The target is the signal recognition particle 19 kDa protein from unclassified Candidatus Bathyarchaeota.

Target sequence: MMLASNSKSIMPTNRGRIMHKKDKIILWPIYFDAAKTRGQGRRVPKTLAVPSPRIDELKEAVERLGLKYEMLLEASYPKTPWLKTGALLIDRNEKKNDLVKKVAKQLLKLREKFSSK

Starting minibinder: EPLSMEEYLEKISNASSPEEAMDYMEMFTDDYYDYLTENYSDDYMKFKAIFMAEGNSYEDLKAKVEAFREVLEEVIARQ

All structures and binding outcomes here are computed predictions, not measurements.

Problem: Binder Tyr33, in helix 2, rests against target Lys46, while Asp43 in helix 3 has no steady partner on the target. What does Tyr33→His/Asp43→Glu do?

Solution: This design outperforms the start in silico, and both swaps are kept. His33 still meets target Lys46, so a smaller ring appears sufficient. Glu43 stays free, and binder Glu54 loses its salt bridge to target Lys109. These contacts do not explain the gain.

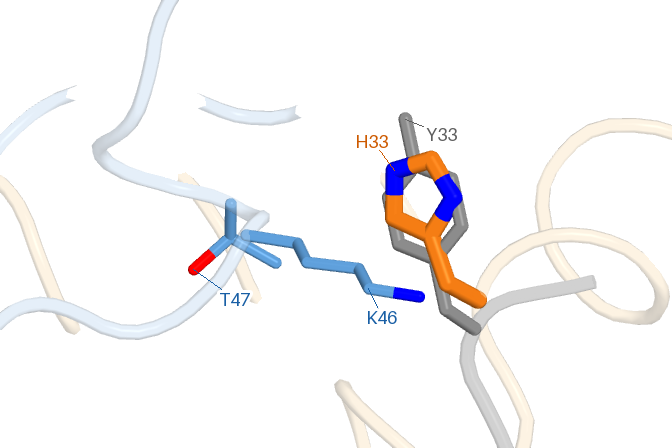
Tyr33→His, with the old side chain gray, the new one orange, and target Lys46 and Thr47 blue. Dashes in these pictures mark polar contacts in a single prediction; only those that persist from model to model count as bonds in the text.

Problem: In binder helix 3, Tyr44 touches target Thr47, and Lys48 pairs with target Glu112. How does Tyr44→Phe/Lys48→Arg fare?

Solution: It underperforms the best design so far in silico and is dropped. Phe44 keeps its contact, but Arg48 trades the salt bridge for a hydrogen bond to the target's Thr47 backbone and packing against its Leu108. The lost charge pair or the missing tyrosine hydroxyl may be responsible.

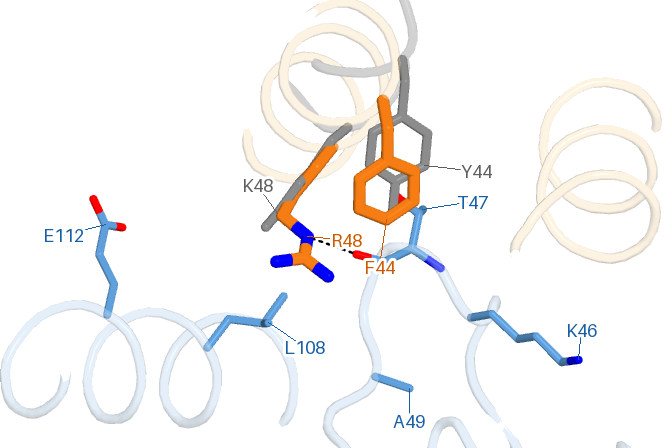
Tyr44→Phe/Lys48→Arg beside target Thr47, Leu108 and Glu112.

Problem: Neither Glu1, at the binder's tip, nor Glu10, in helix 1, steadily touches the target. What follows from Glu1→Ser/Glu10→Asn?

Solution: The result outperforms the best design so far in silico and takes its place. Neither new residue engages the target, so the contacts offer no reason.

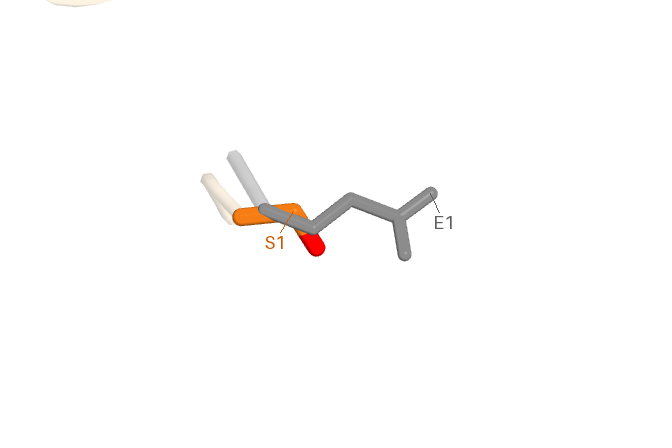
Glu1→Ser, with no target residue close enough to draw.

Problem: Binder Glu26, in helix 2, forms salt bridges with target Arg38 and Lys101 and touches Pro45. Binder Phe51, in helix 3, lies against target Thr47 and Leu48, its backbone hydrogen bonded to Lys105. What about Glu26→Trp/Phe51→Tyr?

Solution: This pair underperforms heavily in silico and is discarded. Trp26 lies along target Arg43, Val44 and Pro45 without the salt bridges, and Tyr51 adds Pro45 to the old contacts. Target Thr47 exchanges binder Thr29 for binder Lys48. Extra packing probably cannot replace charge pairing, though the swaps are not tested separately.

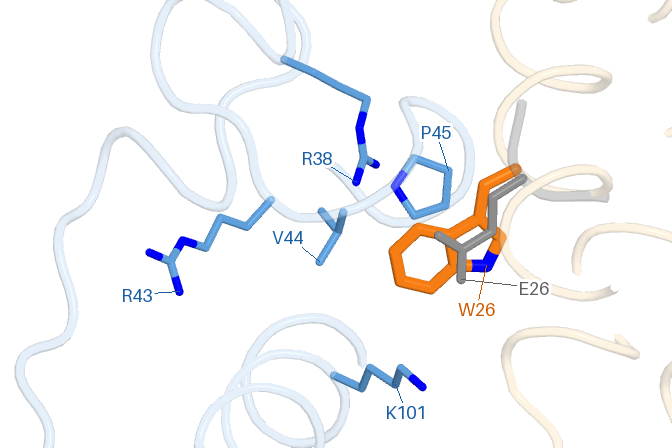
Glu26→Trp among target Arg38, Arg43, Val44, Pro45 and Lys101.

Problem: Binder Ser41 in helix 3 and Arg78 in helix 4 make no lasting target contact. Where does Ser41→Pro/Arg78→Gln lead?

Solution: In silico it underperforms by a wide margin, and neither swap stays. The new residues also lack target partners. Proline has no backbone amide hydrogen, so it may disturb helix 3, which carries much of the interface.

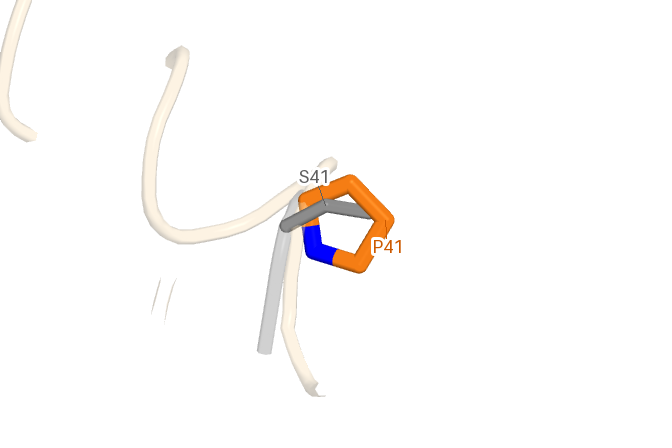
Ser41→Pro, with no target residue in view.

Problem: Binder Glu26 bridges target Arg38 and Lys101, and the backbone of binder loop residue Ala53 hydrogen bonds to target Lys105. What happens with Glu26→Asp/Ala53→Glu?

Solution: The design greatly underperforms in silico and is set aside. Asp26 keeps target Lys101 and Pro45 but loses Arg38, while Glu53 preserves the backbone bond, and nearby packing shifts. Aspartate may be too short to reach both positive partners, although the new charge at 53 could also matter.

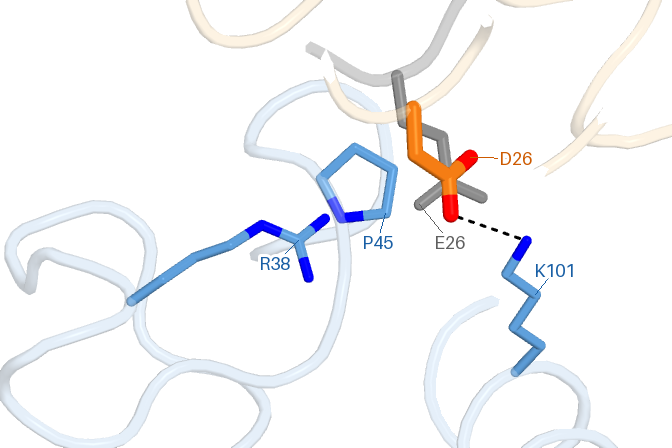
Glu26→Asp with target Arg38, Pro45 and Lys101.

Problem: Binder Phe51 sits against target Thr47 and Leu48, while binder loop residue Glu54 only grazes target Lys109. How does Phe51→His/Glu54→Gln compare?

Solution: It sharply underperforms the best design so far in silico and is left behind. His51 touches target Pro45 and Leu48 and hydrogen bonds to Thr47, but loses the backbone bond to Lys105, which binder Gln54 merely brushes. A polar ring plausibly suits this largely nonpolar patch less well.

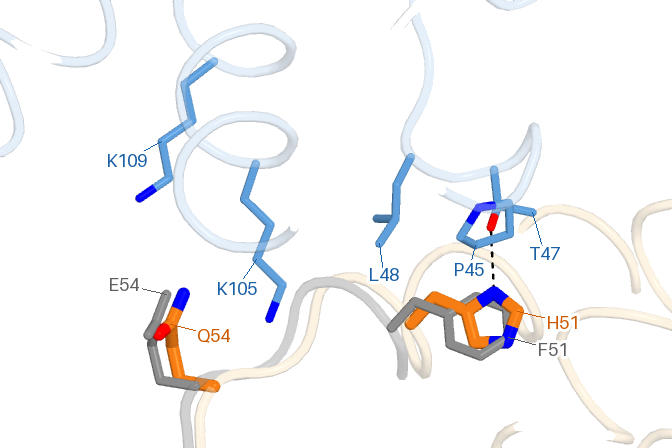
Phe51→His/Glu54→Gln near target Pro45, Thr47, Leu48, Lys105 and Lys109.

Problem: Binder Met52, in helix 3, nestles against target Leu48 and Lys105. Binder Ser16, in a loop, and Met45, in helix 3, have no steady target partners. What comes of Ser16→Gly/Met45→Asp/Met52→Asp?

Solution: The trio underperforms severely in silico and is dropped. No reliable binding arrangement emerges. Putting a charge against target Leu48 is a likely cost, but the other swaps might also unsettle the fold.

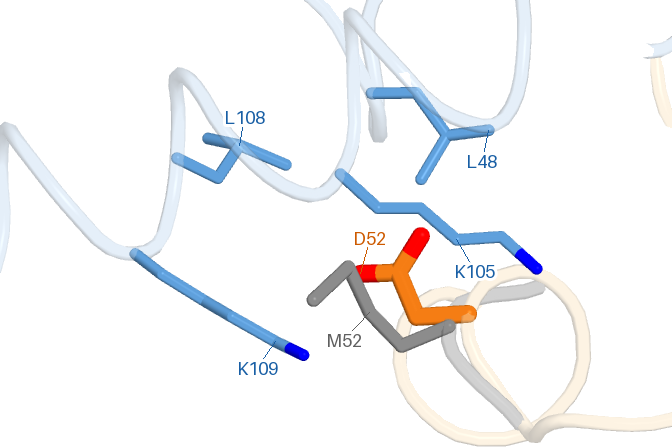
Met52→Asp overlaid on the earlier pose, near target Leu48, Lys105, Leu108 and Lys109.

Problem: Binder Asp30, in helix 2, pairs with target Arg38 and Arg42 and hydrogen bonds to the Lys46 backbone. Binder Tyr44 touches target Thr47. What is the effect of Asp30→Tyr/Tyr44→Gln?

Solution: This design underperforms markedly in silico and is not kept. Its placement on the target is uncertain. Tyrosine cannot form salt bridges with the arginines, a plausible cost alongside losing the ring at 44.

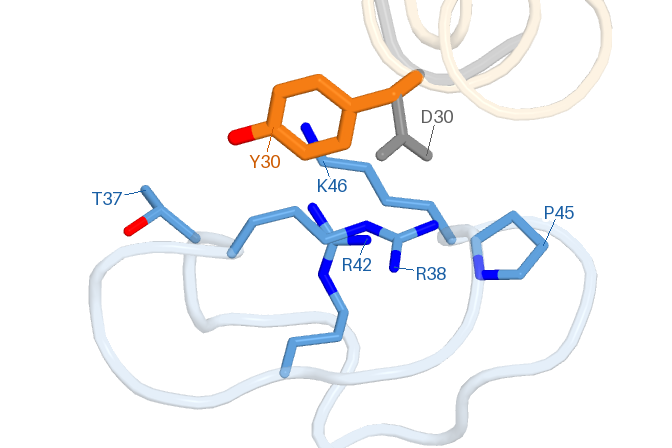
Asp30→Tyr overlaid on the earlier pose, beside target Arg38, Arg42 and Lys46.

Problem: Binder Asp30 holds those arginines, binder Lys48 now leans on target Leu108, and binder Met52 meets target Leu48 and Lys105. What does Asp30→Gln/Lys48→Ala/Met52→Gln bring?

Solution: It underperforms steeply in silico and is discarded. The binder is modelled in a different position, with Gln30 against target Ile26, Leu72 and Ala75, binder Gln52 against target Lys79, and binder Ala48 unengaged. Removing charge and nonpolar packing together probably erases the preference for the original site.

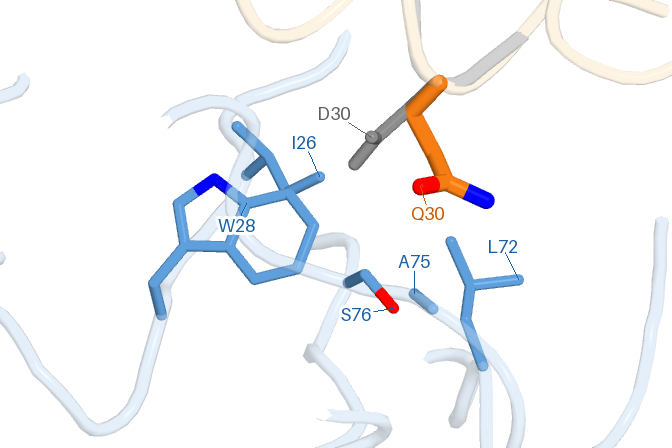
Asp30→Gln near target Ile26, Leu72 and Ala75, with the old binder overlaid on the new pose.

Problem: Binder Glu26 pairs with target Arg38 and Lys101, and binder His33 lies against target Lys46. How does Glu26→Leu/His33→Ser turn out?

Solution: The design strongly underperforms in silico, so both swaps go. Its docking is too uncertain to assign contacts. Leucine offers no charge and serine little packing surface, and either could contribute.

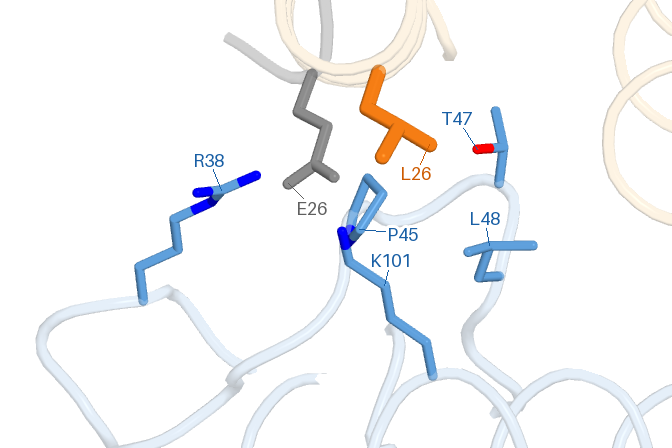
Glu26→Leu near target Arg38, Pro45 and Lys101.

Problem: Alongside binder Glu26 and its salt bridges, consider Ala53, bonded through its backbone to target Lys105, and binder Glu54, skimming target Lys109. What about Glu26→Gln/Ala53→Val/Glu54→Ile?

Solution: In silico this combination underperforms by far and is rejected. No dependable complex is predicted. Glutamine has roughly glutamate's shape without its charge, suggesting that charge matters, though two branched residues could also strain the loop.

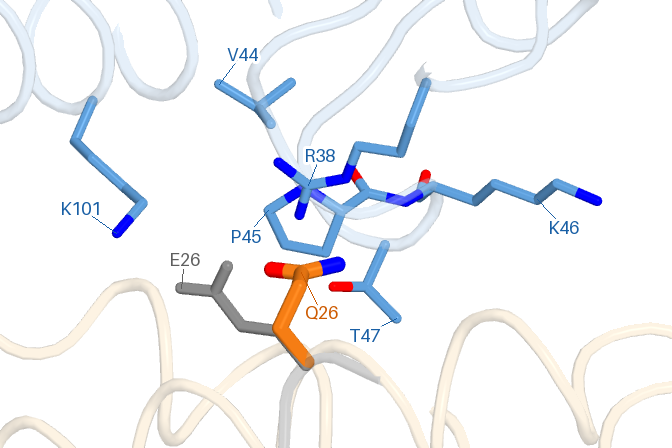
Glu26→Gln overlaid on the earlier pose, with target Arg38, Pro45 and Lys101.

Problem: Binder Phe51 and Met52 both press against target Leu48, with Thr47 and Lys105 alongside. What results from Phe51→Thr/Met52→Trp?

Solution: The pair underperforms heavily in silico and is not carried forward. The binder cannot be placed with confidence. Shrinking one side chain while enlarging its neighbour probably spoils the fit around target Leu48.

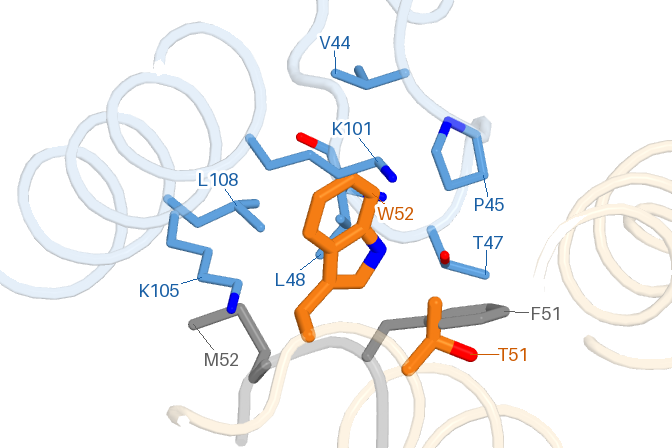
Phe51→Thr/Met52→Trp overlaid on the earlier pose, by target Thr47, Leu48 and Lys105.

Problem: Binder His33 contacts target Lys46, and binder Met52 contacts target Leu48 and Lys105. Where does His33→Leu/Met52→Ile land?

Solution: It greatly underperforms the best design so far in silico and is dropped. The new contacts are unresolved. Isoleucine is nonpolar but branches near the backbone, so it may not fit where flexible methionine does. Losing the ring at 33 may also count.

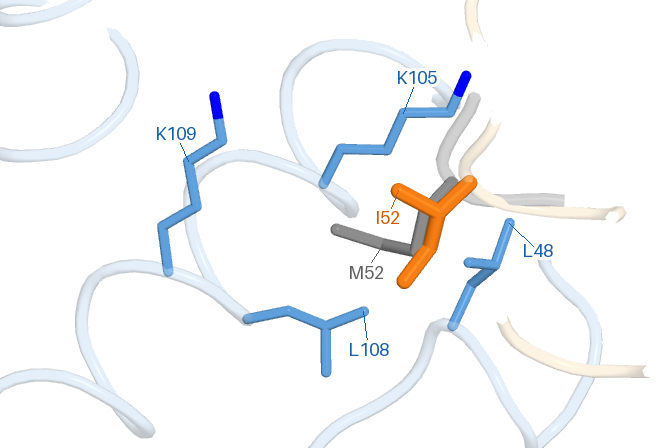
Met52→Ile beside target Leu48, Lys105, Leu108 and Lys109.

Problem: Between them, binder Glu26 and Asp30 pair with target Arg38, Arg42 and Lys101, while the binder's Ala53 backbone meets target Lys105. What does Glu26→Leu/Asp30→Lys/Ala53→Gln do?

Solution: This design underperforms severely in silico and is set aside. No trustworthy arrangement appears. Both acids are gone, and Lys30 would face the target's arginines, making repulsion a reasonable inference.

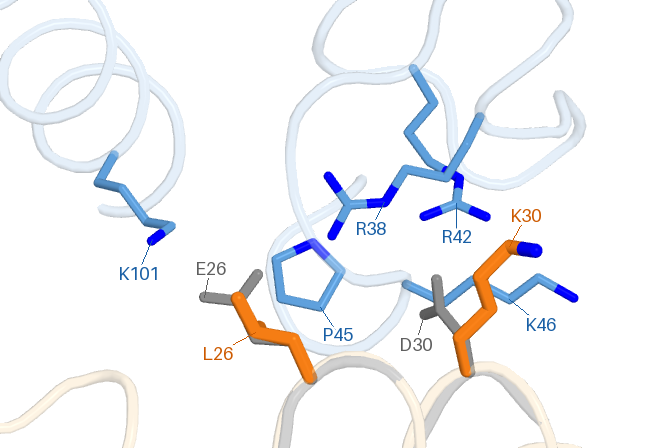
Glu26→Leu/Asp30→Lys overlaid on the earlier pose, with target Arg38, Arg42 and Lys101.

Problem: Binder Glu38 in helix 2, and Glu73 and Glu74 in helix 4, lack steady target contacts. How does Glu38→Lys/Glu73→Lys/Glu74→Asp fare?

Solution: It outperforms in silico and becomes the best design so far. None of the new residues holds the target, so their contacts leave the gain unexplained. The lysines might ease repulsion within the very acidic binder.

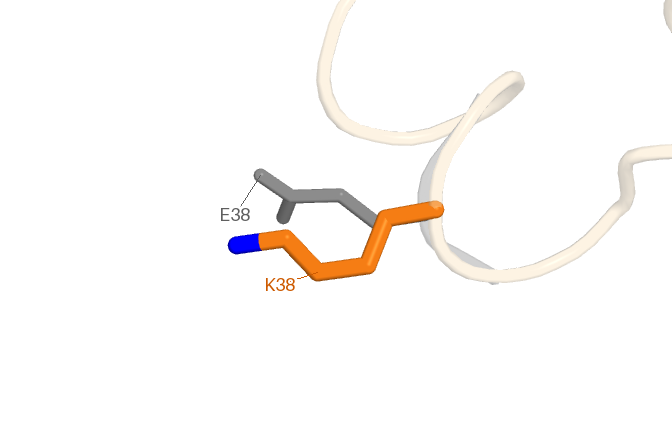
Binder Glu38→Lys, with no target residue near enough to show.

Problem: Binder Glu26 still bridges target Arg38 and Lys101, and binder Phe51 still covers target Thr47 and Leu48. What follows from Glu26→Ala/Phe51→Ile?

Solution: By a large margin it underperforms in silico, and it is discarded. The predicted placement is unreliable. Alanine removes the charge and isoleucine the flat ring, probably undermining the contacts of both helices.

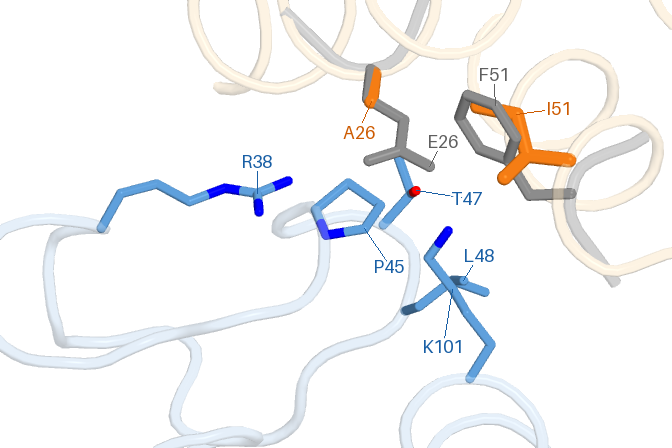
Glu26→Ala/Phe51→Ile overlaid on the earlier pose, near target Arg38, Thr47, Leu48 and Lys101.

Problem: Binder Phe51 lies against target Thr47 and Leu48, and binder Met52 now reaches target Leu48, Lys105 and Lys109. What happens with Phe51→Trp/Met52→Phe?

Solution: The design underperforms sharply in silico and is not adopted. Its binding geometry remains unsettled. Both residues stay hydrophobic, so their added bulk and altered shape are the likelier trouble.

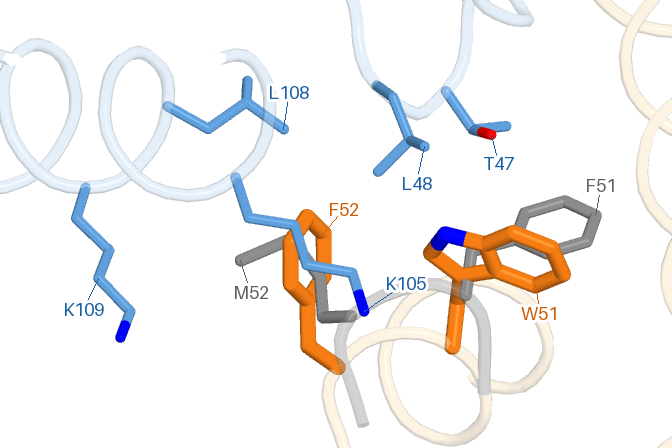
Phe51→Trp/Met52→Phe among target Thr47, Leu48, Lys105 and Lys109.

The best design overall carries Glu1→Ser/Glu10→Asn/Tyr33→His/Glu38→Lys/Asp43→Glu/Glu73→Lys/Glu74→Asp. It far outperforms the start in silico, and its interface is predicted with confidence.

Final sequence: SPLSMEEYLNKISNASSPEEAMDYMEMFTDDYHDYLTKNYSDEYMKFKAIFMAEGNSYEDLKAKVEAFREVLKDVIARQ

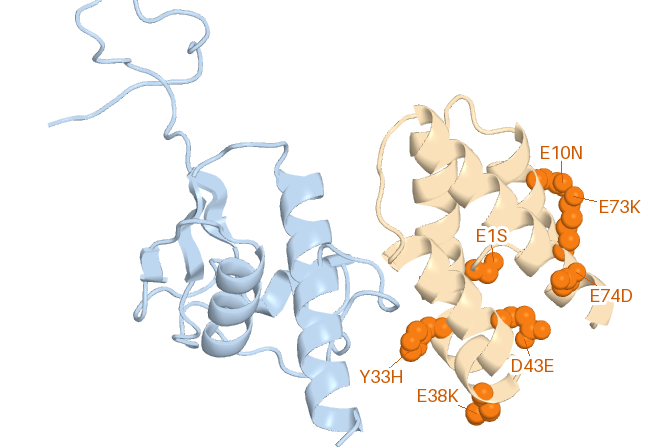
The final complex, with the target pale blue, the binder pale orange, and side chains that differ from the start as orange spheres.

The predictions favor a binder that brings acids to the target's positive cluster and fitted nonpolar side chains to its neighbouring loop. On binder helix 2, that means glutamate at 26, long enough to reach target Arg38 and Lys101, and aspartate at 30, for target Arg38, Arg42 and the Lys46 backbone. Binder His33 supplies a ring against target Lys46, while binder Thr29 and Tyr44 meet target Thr47.

On helix 3, they favor phenylalanine at 51 and flexible methionine at 52 around target Leu48, plus lysine at binder position 48 for target Leu108 and Glu112. The binder backbone at 51 and 53 hydrogen bonds to target Lys105. Because the swaps come in groups, each individual preference is an inference.

The predictions argue against removing the interface acids, shortening Glu26, making positions 51 and 52 polar or differently shaped, and putting proline in helix 3. Apart from His33, every retained swap lies outside the steady contacts, and most remove a negative charge. What they favor is a binder that preserves its contact core and carries less acid elsewhere.